A binder for this site on the DUF2917 domain-containing protein from Burkholderiales faced a mixed surface. Aromatic and aliphatic side chains offered area to bury, but they lay among acidic groups, which are costly to strip of water unless given polar partners.

Target sequence: MSQRHQSSEALPPAQWHLARGQTLHRVAPQARVLRVRQGALWATRDARVGQAPSDDLVLGPGAELWLARGEGVVLEAFEPSAFEWLEPAR

Starting nanobody: QVQLVESGGGLVQAGGSLRLSCAASGFTLSDYSQWWYRQAPGKEREWVAAIARGSGGTWYADSVKGRFTISRDNAKNTVYLQMNSLKPEDTAVYYCNVRRRDSRGRSTEYWGQGTQVTVSA

Here is the predicted structure of the unmutated complex.
């Protein structure tokens, strides 16, 4: 599976997976919507300017997290999780 | 100095209830997301419940949904796990954990010492 290789033309968004306890850090290259399909994720946005506390979220199936271009997030899975990175609606 | 102290564990019969407490000192609990883990003899530690910093919500493992409730009292700098309808399978050492990520993405994490919960048939 190649997440960055997938085309947006007529293909479903590539699914990303995290096993229980695994983490992923990603900085959005463009505005994106994280959508959880299965499992549960702890999501922590990267801190901005200084030491301001980042927002934390617990995301279950169907939950969405919006990221602007340049925003980062750390995800950690509570259970085997599947999720997608979607482009925001036009 | 930073400290997390769990209390409220003990021996209880199946169907009973216990309320675990995790008191924080040396830091402000509301700046952190808080987690309860448990570990039964011979098994891996597992997540049980979480409460996200701010209004980010709560999460429960499937095995405890509807029976356990996590809550936080910021005035007492304490987080709770209300455990109802206890089963022998809930027997474990329960650990309180708090986490926060800094501006570089590194996690700051503190653990309590654990409190034993034993549920007899």
């Amino acid at each position: 599976m190649s997440q960055r290789h997938q085309s947006s033309e007529a293909l479903p968004p590539a699914q990303w997976h995290l096993a229980r306890g695994q983490t992923l850090h990603r900085v959005a290259p463009q505005a994106r919507v994280l959508r959880v399909r299965q499992g549960a994720l702890w999501a922590t946005r990267d801190a901005r300017v200084g030491q301001a506390p980042s927002d934390d979220l617990v995301l279950g199936p169907g939950a969405e997290l919006w990221l602007a271009r340049g925003e980062g997030v750390v995800l950690e899975a509570f259970e085997p999780s599947a999720f997608e990175w979607l482009e925001p609606a036009r | 100095q930073v400290q997390l102290v769990e209390s409220g564990g003990g021996l209880v019969q199946a169907g009973g209830s216990l309320r675990l407490s995790c008191a924080a000192s040396g830091f402000t609990l509301s700046d952190y997301s808080q987690w309860w883990y448990r570990q039964a003899p011979g098994k891996e530690r597992e997540w049980v419940a979480a409460i996200a910093r701010g209004s980010g919500g709560t999460w429960y493992a499937d095995s405890v949904k509807g029976r356990f409730t996590i809550s936080r009292d910021n005035a007492k700098n304490t987080v709770y796990l209300q455990m109802n309808s206890l089963k022998p399978e809930d027997t474990a050492v329960y650990y309180c954990n708090v986490r926060r990520r800094d501006s570089r993405g590194r996690s700051t994490e503190y653990w309590g010492q654990g409190t034993q919960v034993t549920v007899s048939a």

All structures and outcomes here were computed, and none was measured in an experiment. Residues are numbered sequentially along each chain, without an antibody scheme.

Initially the binder's CDR2 lay along target residues Pro53 to Val58, while CDR1 and CDR3 met at target Trp42. Each variant was made from, and compared with, the best design so far, called the reference.

Ser33 in CDR1, which hydrogen-bonded to target Asp56, was changed to Asp. Predicted affinity was essentially unchanged, and the reference stood. Asp33 packed against target Trp42 and hydrogen-bonded to it, a gain perhaps offset by repulsion from Asp56.

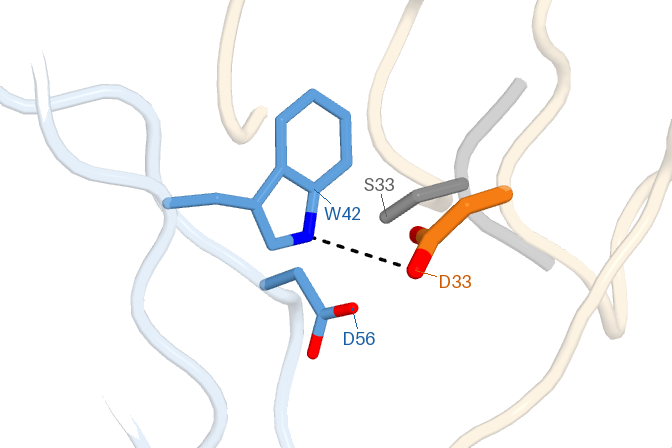
Ser33 to Asp beside target Trp42 and Asp56, with the old side chain gray, the new one orange and target residues blue. Throughout, dashed lines are the polar contacts of just the one model drawn; the text goes by what most predictions agree on, which may be fewer bonds.

Gly54 to Leu altered a CDR2 position that had no stable contact. The variant ranked far higher and became the reference. Leu54 lay against target Asp55 and bonded to it through the backbone. The pose shifted, bringing binder Trp35 onto target Val58 and breaking the salt bridge from binder Arg53 to Asp55. The new packing probably outweighed that loss.

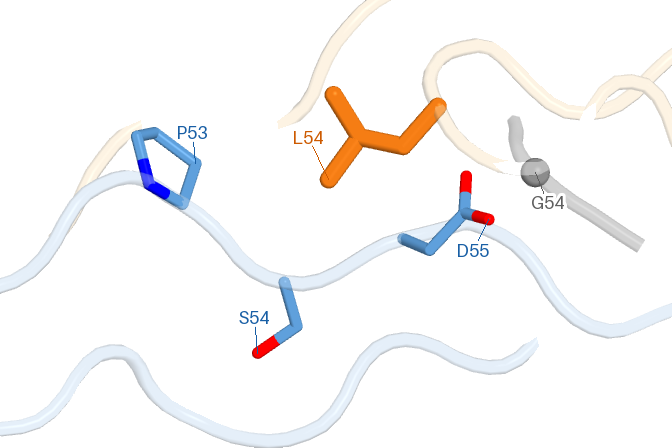
Gly54 to Leu, with target Pro53, Ser54 and Asp55.

Arg53 to His replaced a residue that hydrogen-bonded to the backbone of target Ser54 and, through its own backbone, to target Asp55 and Asp56. Predicted affinity fell. Histidine still engaged both aspartates but lost Ser54, possibly for lack of reach.

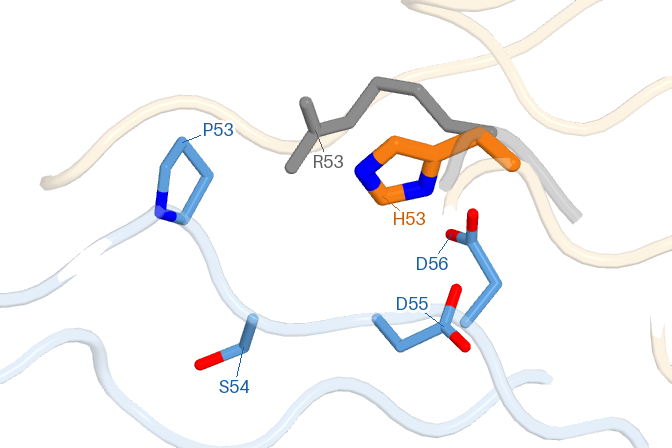
Arg53 to His, with target Pro53 through Asp56.

In CDR3, Ser107 to Gly removed a side chain resting on target Trp42. This was predicted to weaken binding greatly. Glycine kept no contact, although binder Arg99 gained a salt bridge to target Glu76. Lost packing or a looser loop may have been responsible.

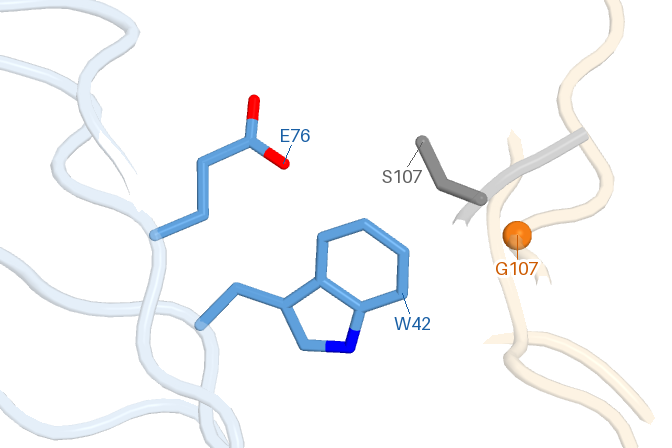
Ser107 to Gly, with target Trp42 and Glu76.

Ala52 to Ser and Arg101 to His came together. Ala52 had touched target Asp56, while Arg101 in CDR3 had covered target Trp42, Thr44 and Val74, hydrogen-bonding to Thr44 and pairing with Glu76. The variant ranked far lower. Ser52 added a hydrogen bond to target Asp55, but His101 lost Thr44 and held Glu76 by only a hydrogen bond. Losing arginine was a plausible cause, though neither substitution was tested alone.

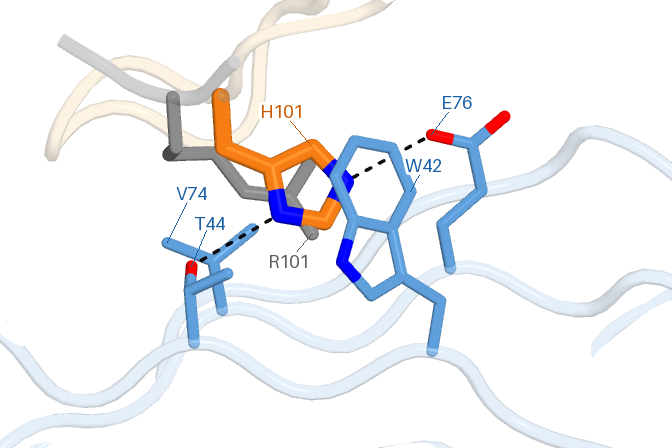
Arg101 to His, with target Trp42, Thr44, Val74 and Glu76.

Arg53 to Ser with Leu54 to Trp changed neighbors that held the target loop from Ser54 to Asp56. The combination was computed to be highly unfavorable. No reliable binding geometry emerged, so the cause could not be traced.

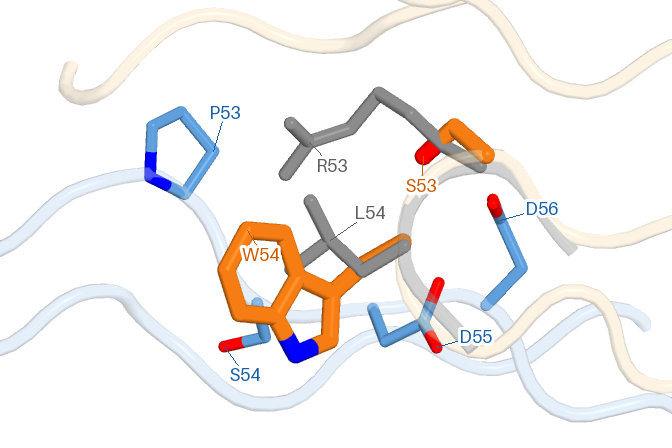
Arg53 to Ser and Leu54 to Trp, overlaid on the earlier pose beside target Pro53 through Asp56.

The reversion of Leu54 to Gly, beside target Asp55, was joined by Arg99 to Ile, at a CDR3 position lying on target Trp42. Predicted affinity dropped steeply, and the binder could not be placed with confidence. Glycine had already ranked far below leucine, so the isoleucine's share remained uncertain.

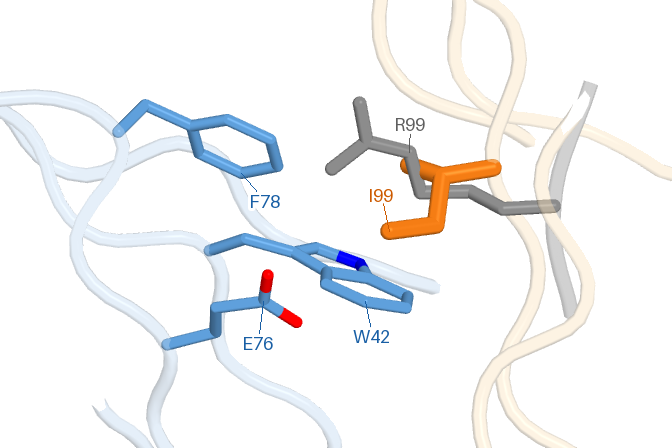
Arg99 to Ile, with target Trp42, Glu76 and Phe78.

Arg101 to Lys, at the residue spanning target Trp42, Thr44, Val74 and Glu76, accompanied Gly105 to Asn, at one that grazed Val74. The pair was predicted to weaken binding markedly. Lys101 retained only Trp42, and Asn105 found no lasting partner. Positive charge alone seemed unable to reproduce arginine's contacts, although the asparagine may also have carried a cost.

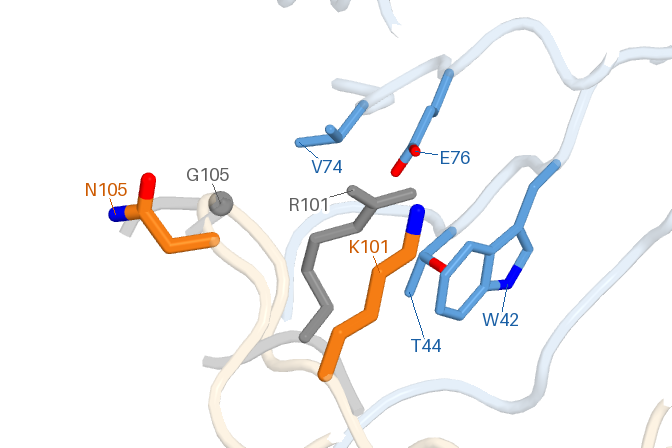
Arg101 to Lys and Gly105 to Asn, with target Trp42, Thr44, Val74 and Glu76.

Leu54 to Arg put a cation where leucine had packed against target Asp55. It ranked far below the reference. Arginine preserved both the packing and the backbone hydrogen bond, so the contacts did not explain the result. It formed no salt bridge, however, and may have shed water without compensation.

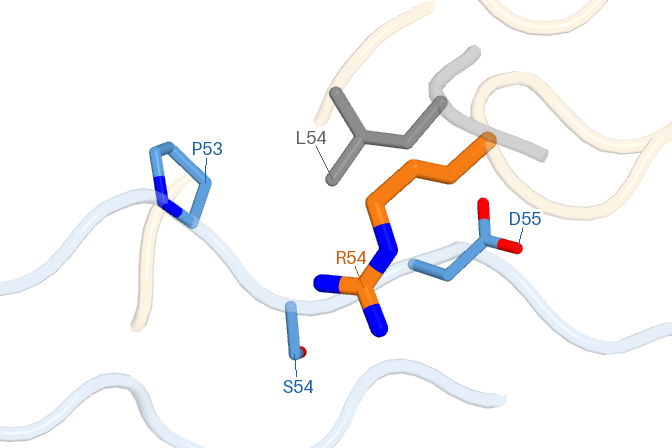
Leu54 to Arg, with target Pro53, Ser54 and Asp55.

Arg99 to Tyr exchanged a cation on target Trp42 for an aromatic ring. The substitution was computed to be strongly unfavorable and gave no dependable pose. Arginine may have suited this spot because it can lie on an indole while complementing nearby target Glu76.

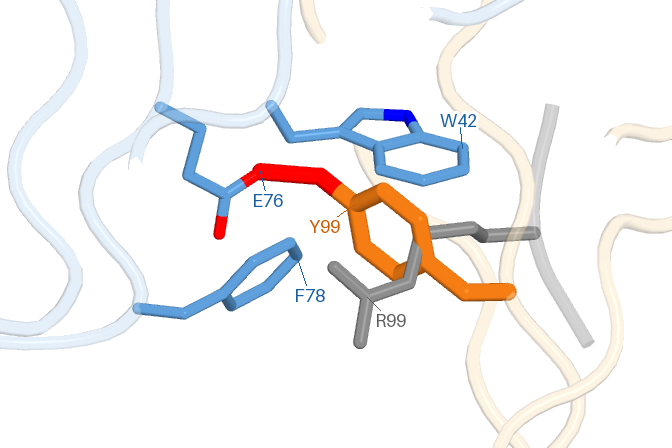
Arg99 to Tyr, with target Trp42, Glu76 and Phe78.

Gly105, in glancing contact with target Val74, was changed to Ile. Predicted affinity rose, and this variant became the reference. Ile105 made no persistent contact itself, but binder Arg104 now packed against target His25, while binder Arg101 lost its hydrogen bond to Thr44. The benefit was probably indirect, through a reshaped or stiffer CDR3.

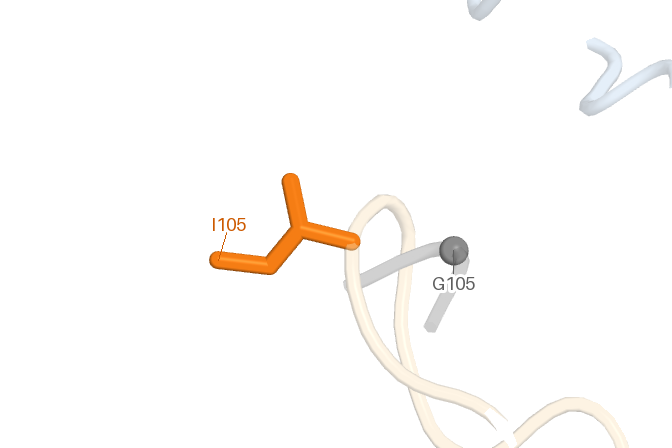
Gly105 to Ile, with the old binder superimposed on the new pose.

Arg53 to Trp again altered the residue bonded to target Ser54, Asp55 and Asp56. A large fall in predicted affinity followed. Tryptophan rested on target Pro53 and made none of those hydrogen bonds, for which nonpolar contact was apparently a poor exchange.

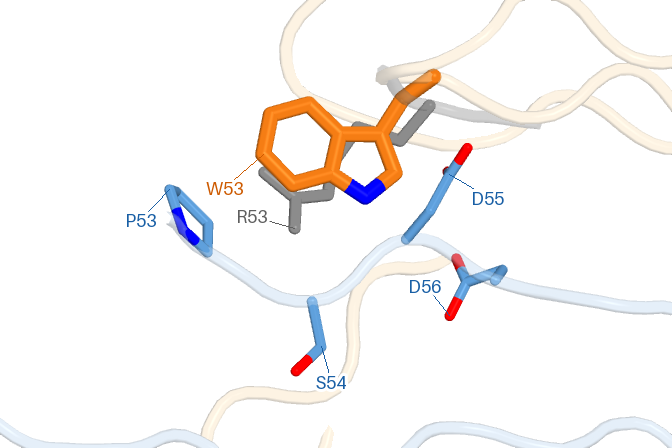
Arg53 to Trp, with target Pro53 through Asp56.

Leu54 to Asn and Ser55 to Gly both affected partners of target Asp55, which the serine had bound through backbone and side chain. The variant ranked much lower. Asn54 hydrogen-bonded to Asp55, but Gly55 disengaged and binder Arg53 lost its backbone bonds. Together the substitutions seemed to unravel the CDR2 network.

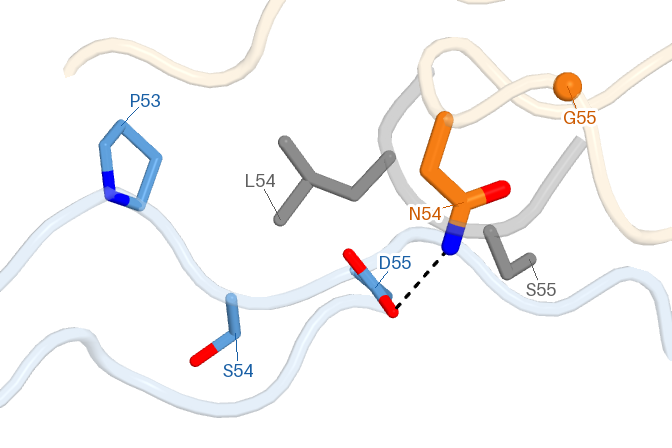
Leu54 to Asn and Ser55 to Gly, with target Pro53, Ser54 and Asp55.

Trp35 to Ile in CDR1 was combined with Asp102 to Trp in CDR3. Trp35 had touched target Trp42, Val58 and Phe78, whereas Asp102 had no regular partner. The pair was predicted to strengthen binding and was carried forward. Ile35 kept Trp42 and Phe78, and Trp102 brushed target Ala47. Binder Ser33, Glu44 and Trp47 gained packing on target Trp42, Arg20 and Ala40, respectively, while binder Arg101 released Trp42 and Glu76. The interface may have settled more closely, but neither substitution could be credited alone.

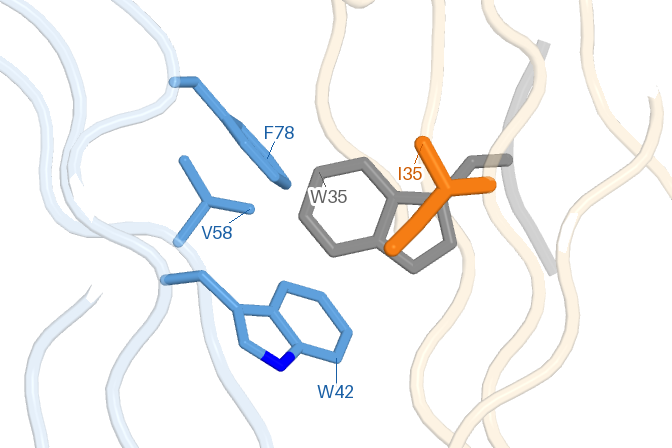
Trp35 to Ile, with target Trp42, Val58 and Phe78.

Arg53 to Gly deleted the side chain still bonded to the backbone of target Ser54. This was computed to be unfavorable. Glycine only skimmed target Asp55, and new CDR3 contacts with target Pro53 apparently failed to compensate.

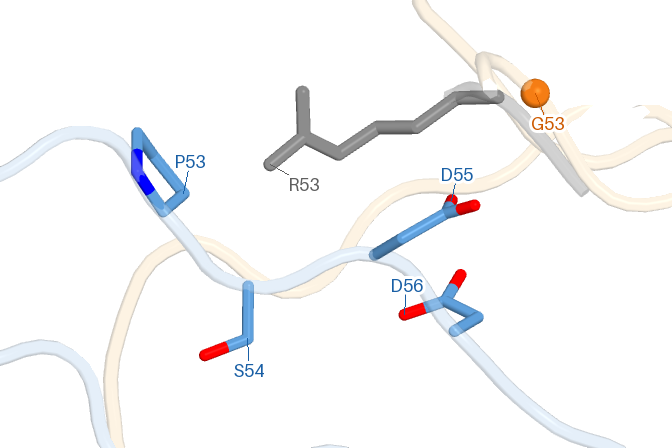
Arg53 to Gly, with target Pro53 through Asp56.

Ala50 to Gly removed a CDR2 methyl group that lightly touched target Trp42 and Val58. Predicted affinity fell sharply. Gly50 made no stable contact, and binder Ser33 and Ile35 both lost Trp42, suggesting that the methyl had supported the surrounding packing.

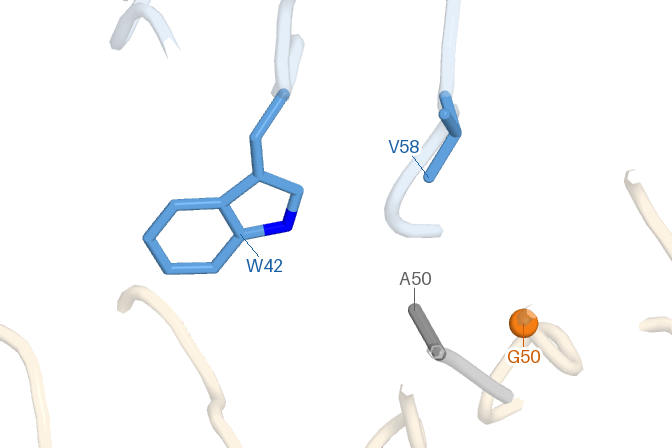
Ala50 to Gly, with target Trp42 and Val58.

The best design therefore carried Trp35 to Ile, Gly54 to Leu, Asp102 to Trp and Gly105 to Ile. It ranked far above the start, with a confidently predicted interface.

Final sequence: QVQLVESGGGLVQAGGSLRLSCAASGFTLSDYSQIWYRQAPGKEREWVAAIARLSGGTWYADSVKGRFTISRDNAKNTVYLQMNSLKPEDTAVYYCNVRRRWSRIRSTEYWGQGTQVTVSA

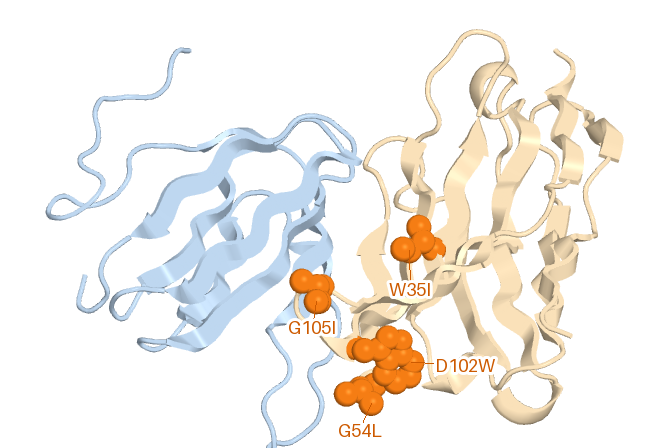
The final complex, with the target pale blue, the binder pale orange and side chains that differ from the start as orange spheres.

The predictions favored a binder that gripped the target's acidic loop through hydrogen bonds and moderate nonpolar bulk. Binder Arg53 reached the backbone of target Ser54, binder Leu54 and Ser55 held target Asp55, and binder Ser33 bonded to target Asp56. The target's hydrophobic surface, including Trp42, Val58 and Phe78, was covered by binder Ile35, Trp47 and Trp59, with Ala50 apparently in support. In CDR3, Arg99 lay on target Trp42 and paired with Glu76, Arg101 covered target Thr44 and Val74, and Arg104 reached target His25 once Ile105 was present. In the framework, Glu44 paired with target Arg20.

The predictions disfavored replacing binder Arg53, putting arginine at 54 or tyrosine at 99, and trimming Ala50 or Ser107 to glycine. Replacing Ser55 or Arg101 also appeared costly, though only paired substitutions tested them.